Client: The target is the DNA/RNA-binding protein Alba from a Candidatus Bathyarchaeota archaeon: MGSQLDTIKVGKKEVWAYVTACITSFNSGCKELTIRARGDAISKAVDVVNSLERSFLKKIDIKDIKISSDELEDGDKKIWKSAIEIRIAIS

The starting nanobody, numbered sequentially, is: EVQLQASGGGLVQAGGSLRLSCAASRSLSGFPRFGWYRQAPGKQRELVASIFPGGITEYPDSVKGRFAISRDNAENTVYLQMNSLKPEDTAVYYCNTYHYPNGDFWGQGTQVTVSS

The predicted pose of the binder on its target:
């Protein structure tokens, strides 16, 4: 089980910023990372994993993919956002 | 779409150096990551250098300390400096950029031959 340092939350930055963050974490000794995203960022999270797999010198192993719905507040209303967690490791 | 052209290969003695160039048909600014790959006869293509945003570079152990990738946005060119060359470095070298979702863009290869 990892700490929050093992989790990369994909937001508004471009794909390669997150790829670089993954590489930096792996090069610092991390063996496993969780890539998390909500809503529109879900496609970008998949792009990050695919880009990393194609460009990093070590083989990327996708260990687990979980999908969920997060309940959030939008003003005085509750809304739901789709979420993904992709757990990856280097071999 | 970008067209890549690798050049600078040739015949060199073991211990020697070569600098490969990968000229792009347009600005590099749309392509944050570049890589150099090589393929020896009868072998699978292998990555030998990558350059990522912020100047982060990666090399496999077989070439680390001997090869250096760089990019020059003003010249629209990516370089591979190869030092302390060994016969096992003999291969066709290719440059590549990957731009999701548009796919891979590959240059024509350049032959490097290292004689013992």
């Amino acid at each position: 089980m990892g700490s929050q340092l093992d989790t990369i939350k994909v937001g508004k930055k471009e794909v390669w910023a997150y790829v670089t963050a993954c590489i930096t974490s792996f090069n610092s000794g991390c063996k496993e990372l969780t890539i998390r995203a909500r809503g529109d960022a879900i496609s970008k999270a998949v792009d990050v994993v695919n880009s990393l797999e194609r460009s990093f010198l070590k083989k990327i192993d996708i260990k687990d993919i979980k999908i969920s719905s997060d309940e959030l507040e939008d003003g005085d209303k509750k809304i739901w956002k789709s979420a993904i967690e992709i757990r990856i490791a280097i071999s | 779409e970008v067209q890549l052209q690798a050049s600078g290969g040739g015949l060199v003695q073991a211990g020697g150096s070569l600098r490969l160039s990968c000229a792009a048909s347009r600005s590099l600014s749309g392509f944050p990551r570049f890589g150099w790959y090589r393929q020896a006869p009868g072998k699978q293509r292998e990555l030998v250098a990558s350059i990522f945003p912020g100047g982060i570079t990666e090399y496999p152990d077989s070439v680390k300390g001997r090869f250096a990738i760089s990019r020059d946005n003003a010249e629209n060119t990516v370089y591979l400096q190869m030092n302390s060359l060994k016969p096992e470095d003999t291969a066709v070298y290719y440059c590549n950029t990957y731009h999701y979702p548009n796919g891979d863009f590959w240059g024509q290869g350049t032959q490097v031959t290292v004689s013992s």

Consultant: Every structure and effect on binding here comes from computation, not experiment.

Client: Would R33Q/E58Y compromise the binder's hold?

Consultant: Unlikely; the predicted hold tightens greatly, making this the reference. In CDR2, Glu58 touches target Ile23 and Leu57 and hydrogen-bonds to Asn27, whereas Tyr58 rests against target Phe56, plausibly a better match for that hydrophobic patch. In CDR1, Gln33 keeps target Trp16 but loses Ser55. Framework Tyr37 and Arg45 now reach target Leu57, and Tyr37 hydrogen-bonds to the Ser55 backbone. Neither substitution can be credited alone.

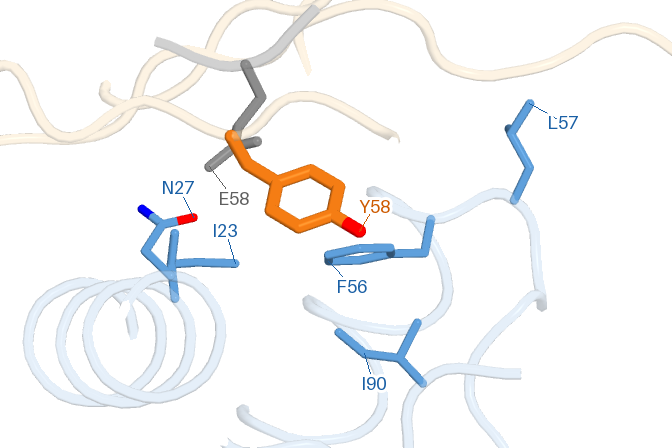
E58Y, with the old side chain gray, the new one orange, and target Ile23, Asn27, Phe56, Leu57 and Ile90 blue. Throughout, dashed lines are the polar contacts of just the one model drawn; a bond that most other predictions lack is treated as absent in the text.

Client: What is the expected effect of P32F/T57S?

Consultant: It is expected to diminish binding sharply. Binder position 32 still touches target Trp16, and position 57 keeps its backbone hydrogen bond to target Asn27, so the contacts don't explain the drop.

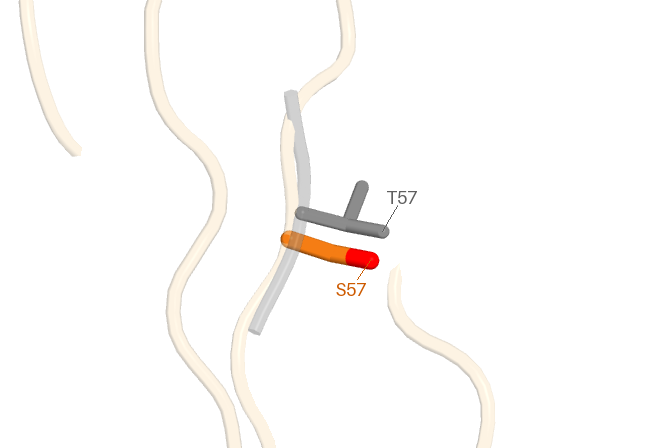
T57S, with no target residue near enough to draw.

Client: With F52Y/Y100P, does the binder hold on any differently?

Consultant: Yes, it is predicted to hold better, and becomes the reference. Binder Tyr52 keeps phenylalanine's contacts with target Trp16, Val19 and Ile23 and adds Thr20. In CDR3, Pro100 trades tyrosine's hydrogen bond to target Asp47 for glancing contact with Trp16 and Ser51. Broader helix coverage or a stiffer loop could be responsible.

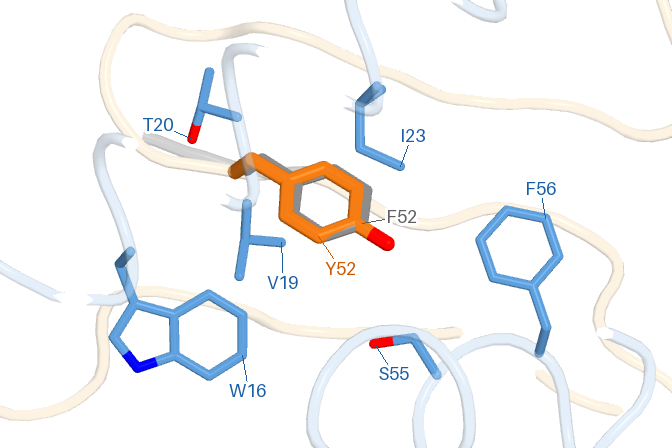
F52Y beside target Trp16, Val19, Thr20 and Ile23.

Client: Does I56V/D104E lose or gain affinity relative to the reference?

Consultant: Neither; predicted affinity is about level, so the reference stands. The binder's smaller Val56 still meets target Thr20 and Ile23, and Glu104 preserves aspartate's salt bridge to target Arg54. Binder Gln33 and Tyr98 gain hydrogen bonds without evident net benefit.

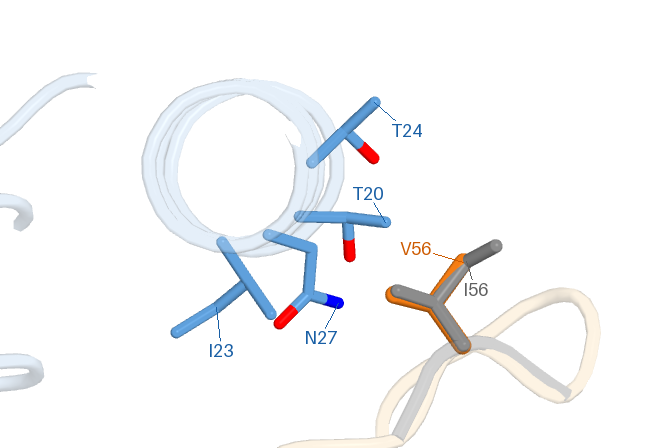
I56V beside target Thr20, Ile23, Thr24 and Asn27.

Client: Is Y52T/Y98G likely to strengthen binding?

Consultant: No, predicted binding is far weaker, with no reliable placement of the binder. In the reference, Tyr52 covers the target helix from Trp16 to Ile23, and Tyr98 lies against target Trp16, Ser51 and Arg54. Removing both rings probably strips away much of that packing.

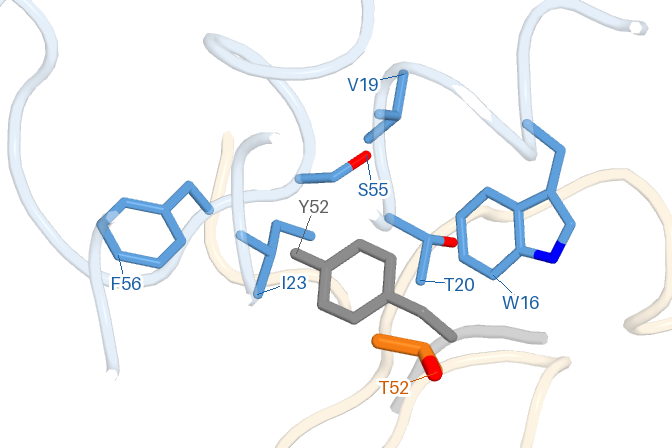
Y52T near target Trp16, Val19, Thr20 and Ile23.

Client: Would Q33I/Y58V compromise the hold?

Consultant: Yes, severely, by prediction, and the bound arrangement is uncertain. Valine may be too short to replace binder Tyr58 against target Phe56 and Ile90, while isoleucine puts a branched, nonpolar side chain where Gln33 meets target Trp16.

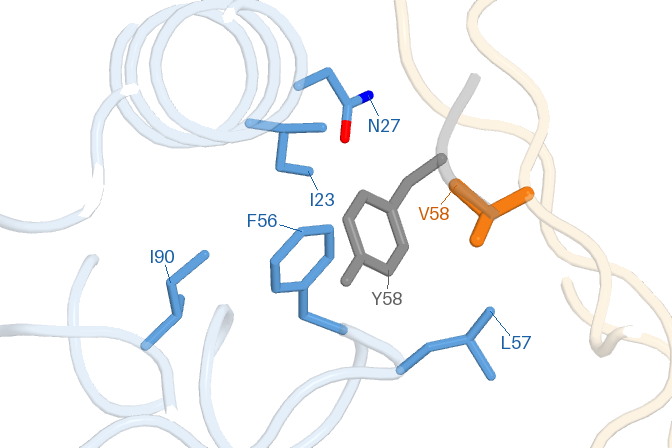
Y58V near target Phe56, Leu57 and Ile90.

Client: What should Y52I/Y98V do to binding?

Consultant: It is expected to diminish it greatly, and no trustworthy complex emerges. These binder positions fare badly again despite hydrophobic replacements, suggesting that at least one needs a ring's reach and flat face against the target helices.

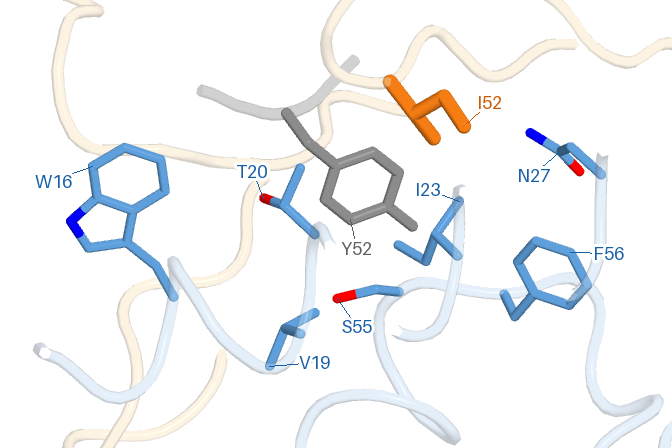
Y52I near target Trp16, Val19, Thr20 and Ile23.

Client: If we swap in Y98W/G103V, does the hold change?

Consultant: Not really; the modelled hold is similar, and the reference stays. Binder Trp98 leaves target Trp16 and Ser51, lying against Arg54 and Ser55 and hydrogen-bonding to the Arg54 backbone. Binder Val103 grazes Arg54, where glycine has no steady contact, but Asp104 loses its salt bridge. Gains and losses may cancel.

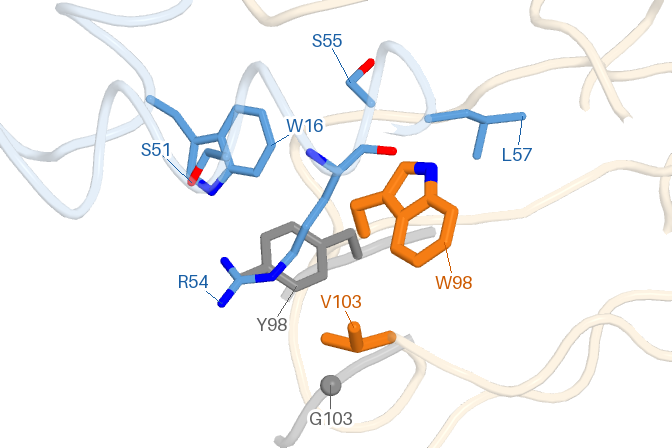
Y98W/G103V with target Trp16, Ser51, Arg54 and Ser55.

Client: Does Q33S/Y52S gain or lose affinity?

Consultant: It loses much of its predicted affinity, and its position on the target is unclear. Binder Gln33 and Tyr52 both touch target Trp16 in the reference; two small serines probably leave that ring and its helix poorly covered.

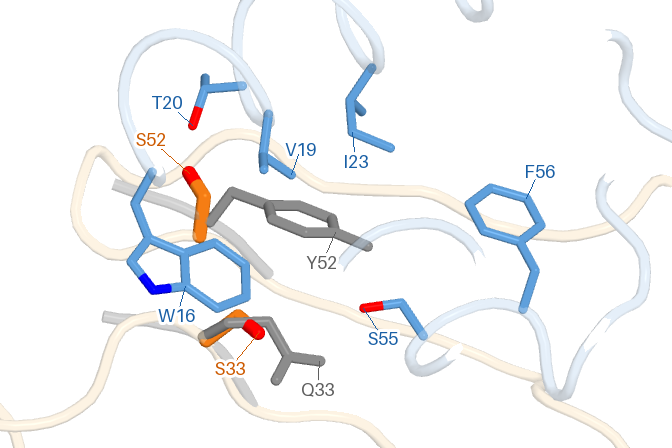
Q33S/Y52S overlaid on the reference pose, with target Trp16, Thr20 and Ile23.

Client: Is F34N/D104E likely to strengthen binding?

Consultant: Yes, predicted binding improves, and this becomes the reference. Binder position 34 has no steady target contact either way, and Glu104 keeps the Arg54 salt bridge. The surroundings shift: binder Gln33 and Tyr98 hydrogen-bond to target Ser55 and Ser51, respectively. Target Trp16 gains binder Pro53 but loses Gln33 and Tyr52, which also leaves target Val19. Since D104E is neutral alongside I56V, Asn34 may help indirectly, though no design isolates it.

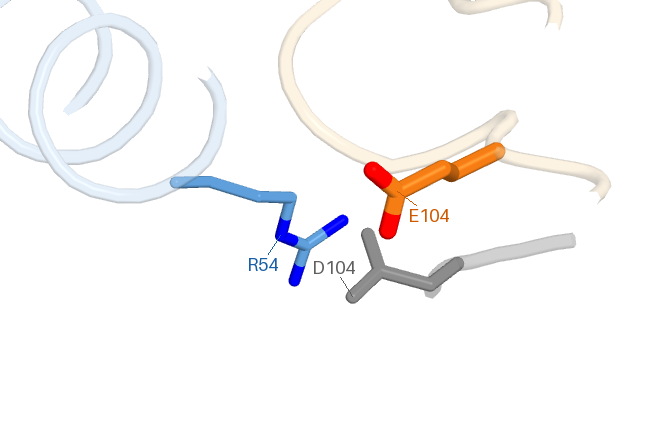
D104E beside target Arg54.

Client: Would P32F/P100A loosen the hold?

Consultant: Yes, the computed hold is far weaker, with no dependable arrangement. In the reference, both binder prolines touch target Trp16, and Pro100 also meets Val15. Their compact, rigid rings may shape the loops around that tryptophan.

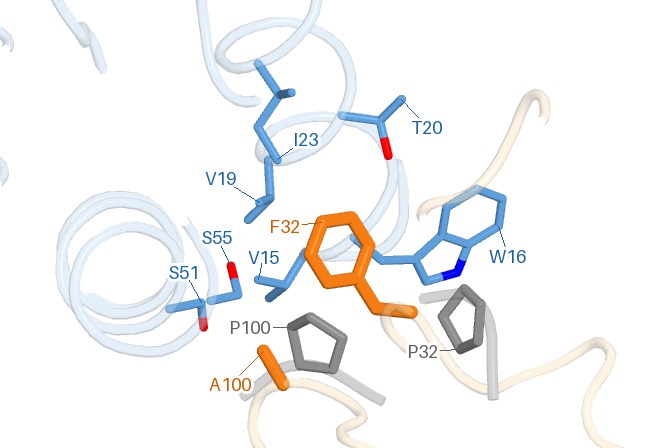
P32F/P100A near target Val15 and Trp16.

Client: What effect is expected from P32S/Y98D?

Consultant: Much weaker binding is expected, and the new contacts are too uncertain to read. Serine may pack less well than binder Pro32 on target Trp16. Aspartate could in principle attract target Arg54, but lacks the broad surface Tyr98 lays against it and Ser51.

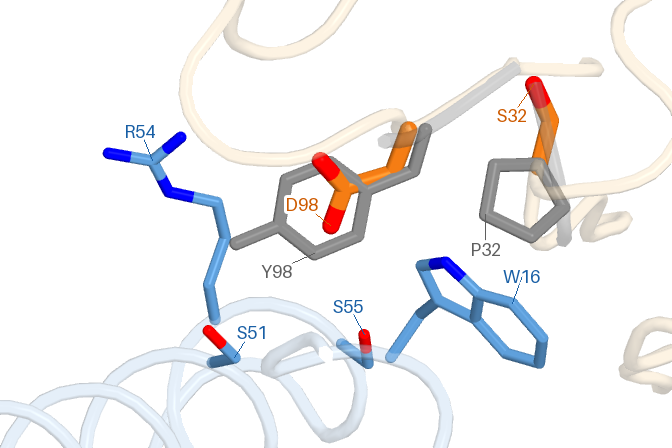
P32S/Y98D overlaid on the reference pose, with target Trp16, Ser51 and Arg54.

Client: Does T57D/E104G hold on any differently?

Consultant: Yes, it is predicted to lose much of its hold. Binder Asp57 keeps the backbone hydrogen bond to target Asn27, but Gly104 gives up the Arg54 salt bridge, a plausible cause. Framework Tyr37 and Arg45 also lose contacts, and binder His99 reaching target Glu14 and Trp16 apparently doesn't compensate.

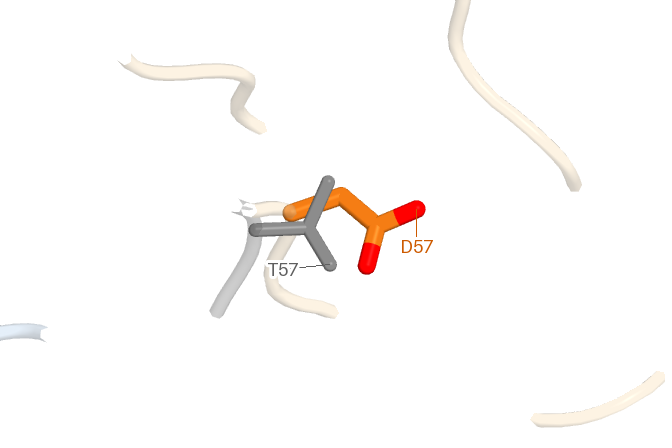
T57D, with no target residue within drawing range.

Client: Does P32I/Y98T lose or gain affinity against the reference?

Consultant: It loses a great deal of predicted affinity, and the binder cannot be placed with any certainty. Threonine keeps a hydroxyl but is probably too short to stand in for binder Tyr98 against target Ser51 and Arg54. Isoleucine is nonpolar like binder Pro32, yet lacks the backbone constraint that may seat CDR1 against target Trp16.

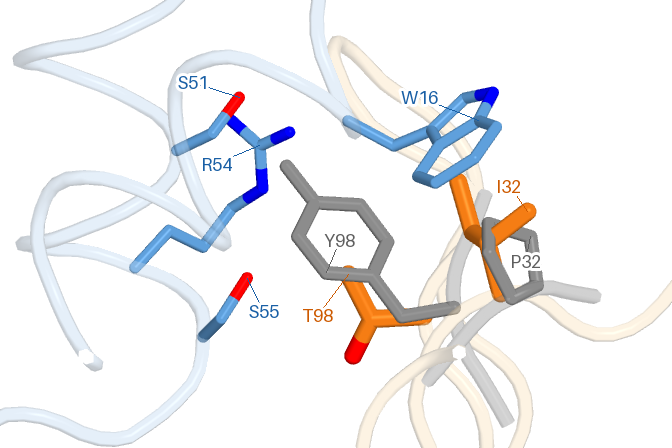
P32I/Y98T near target Trp16, Ser51, Arg54 and Ser55.

Client: Is T57N/P101K likely to strengthen binding?

Consultant: No, it is predicted to weaken it. Binder Asn57 retains the backbone bond to target Asn27. Lys101 forms a salt bridge with target Asp47, but sacrifices proline's packing against Val15 and Asp47 and its backbone hydrogen bond to Arg54. The charge pair may not repay the lost fit.

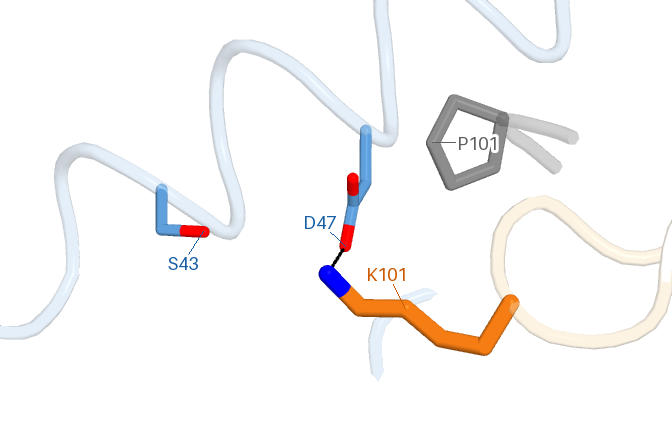
P101K near target Ser43 and Asp47, with the old binder overlaid on the new pose.

Client: Would I56D/P101Y compromise the hold?

Consultant: Yes, computed binding falls steeply, without a credible bound structure. Aspartate brings a charge where binder Ile56 meets target Thr20 and Ile23, probably a costly one to bury, and tyrosine may distort the loop that Pro101 shapes.

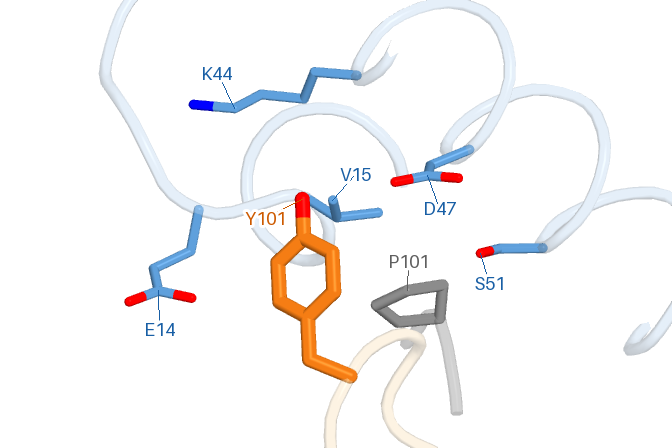
P101Y overlaid on the reference pose, with target Glu14, Val15, Lys44, Asp47 and Ser51.

Client: Which design is best overall?

Consultant: The one carrying R33Q/F34N/F52Y/E58Y/Y100P/D104E, with a confidently modelled interface and far better predicted binding than the start: EVQLQASGGGLVQAGGSLRLSCAASRSLSGFPQNGWYRQAPGKQRELVASIYPGGITYYPDSVKGRFAISRDNAENTVYLQMNSLKPEDTAVYYCNTYHPPNGEFWGQGTQVTVSS

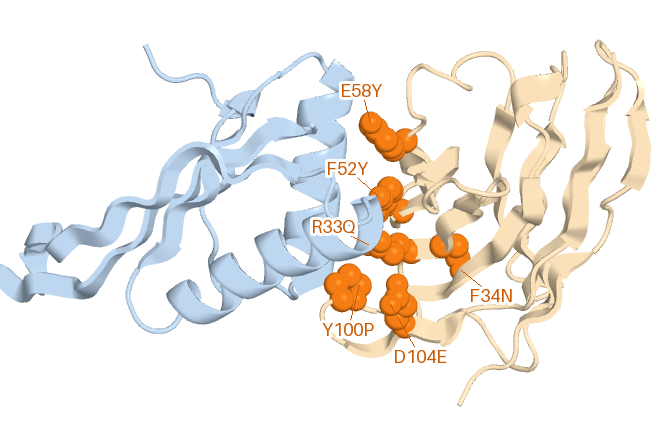
The final complex, with the target pale blue, the binder pale orange and substituted side chains as orange spheres.

Client: What does this target want from a binder?

Consultant: The predictions favor aromatic rings at binder position 52 against target Thr20 and Ile23, at 58 against Phe56 and Ile90, and at 98 beside Arg54. They favor binder prolines at 32, 100 and 101 around target Val15 and Trp16, a branched hydrophobe at 56, and an acidic residue at 104 facing Arg54. Binder Gln33 and Tyr37 hydrogen-bond to target Ser55, framework residues cover Phe56 and Leu57, and binder Asn34 may help indirectly.

They disfavor shrinking the aromatics, replacing those prolines, charging position 56 or putting glycine at 104. Because the substitutions come in pairs, each single-position preference remains an inference.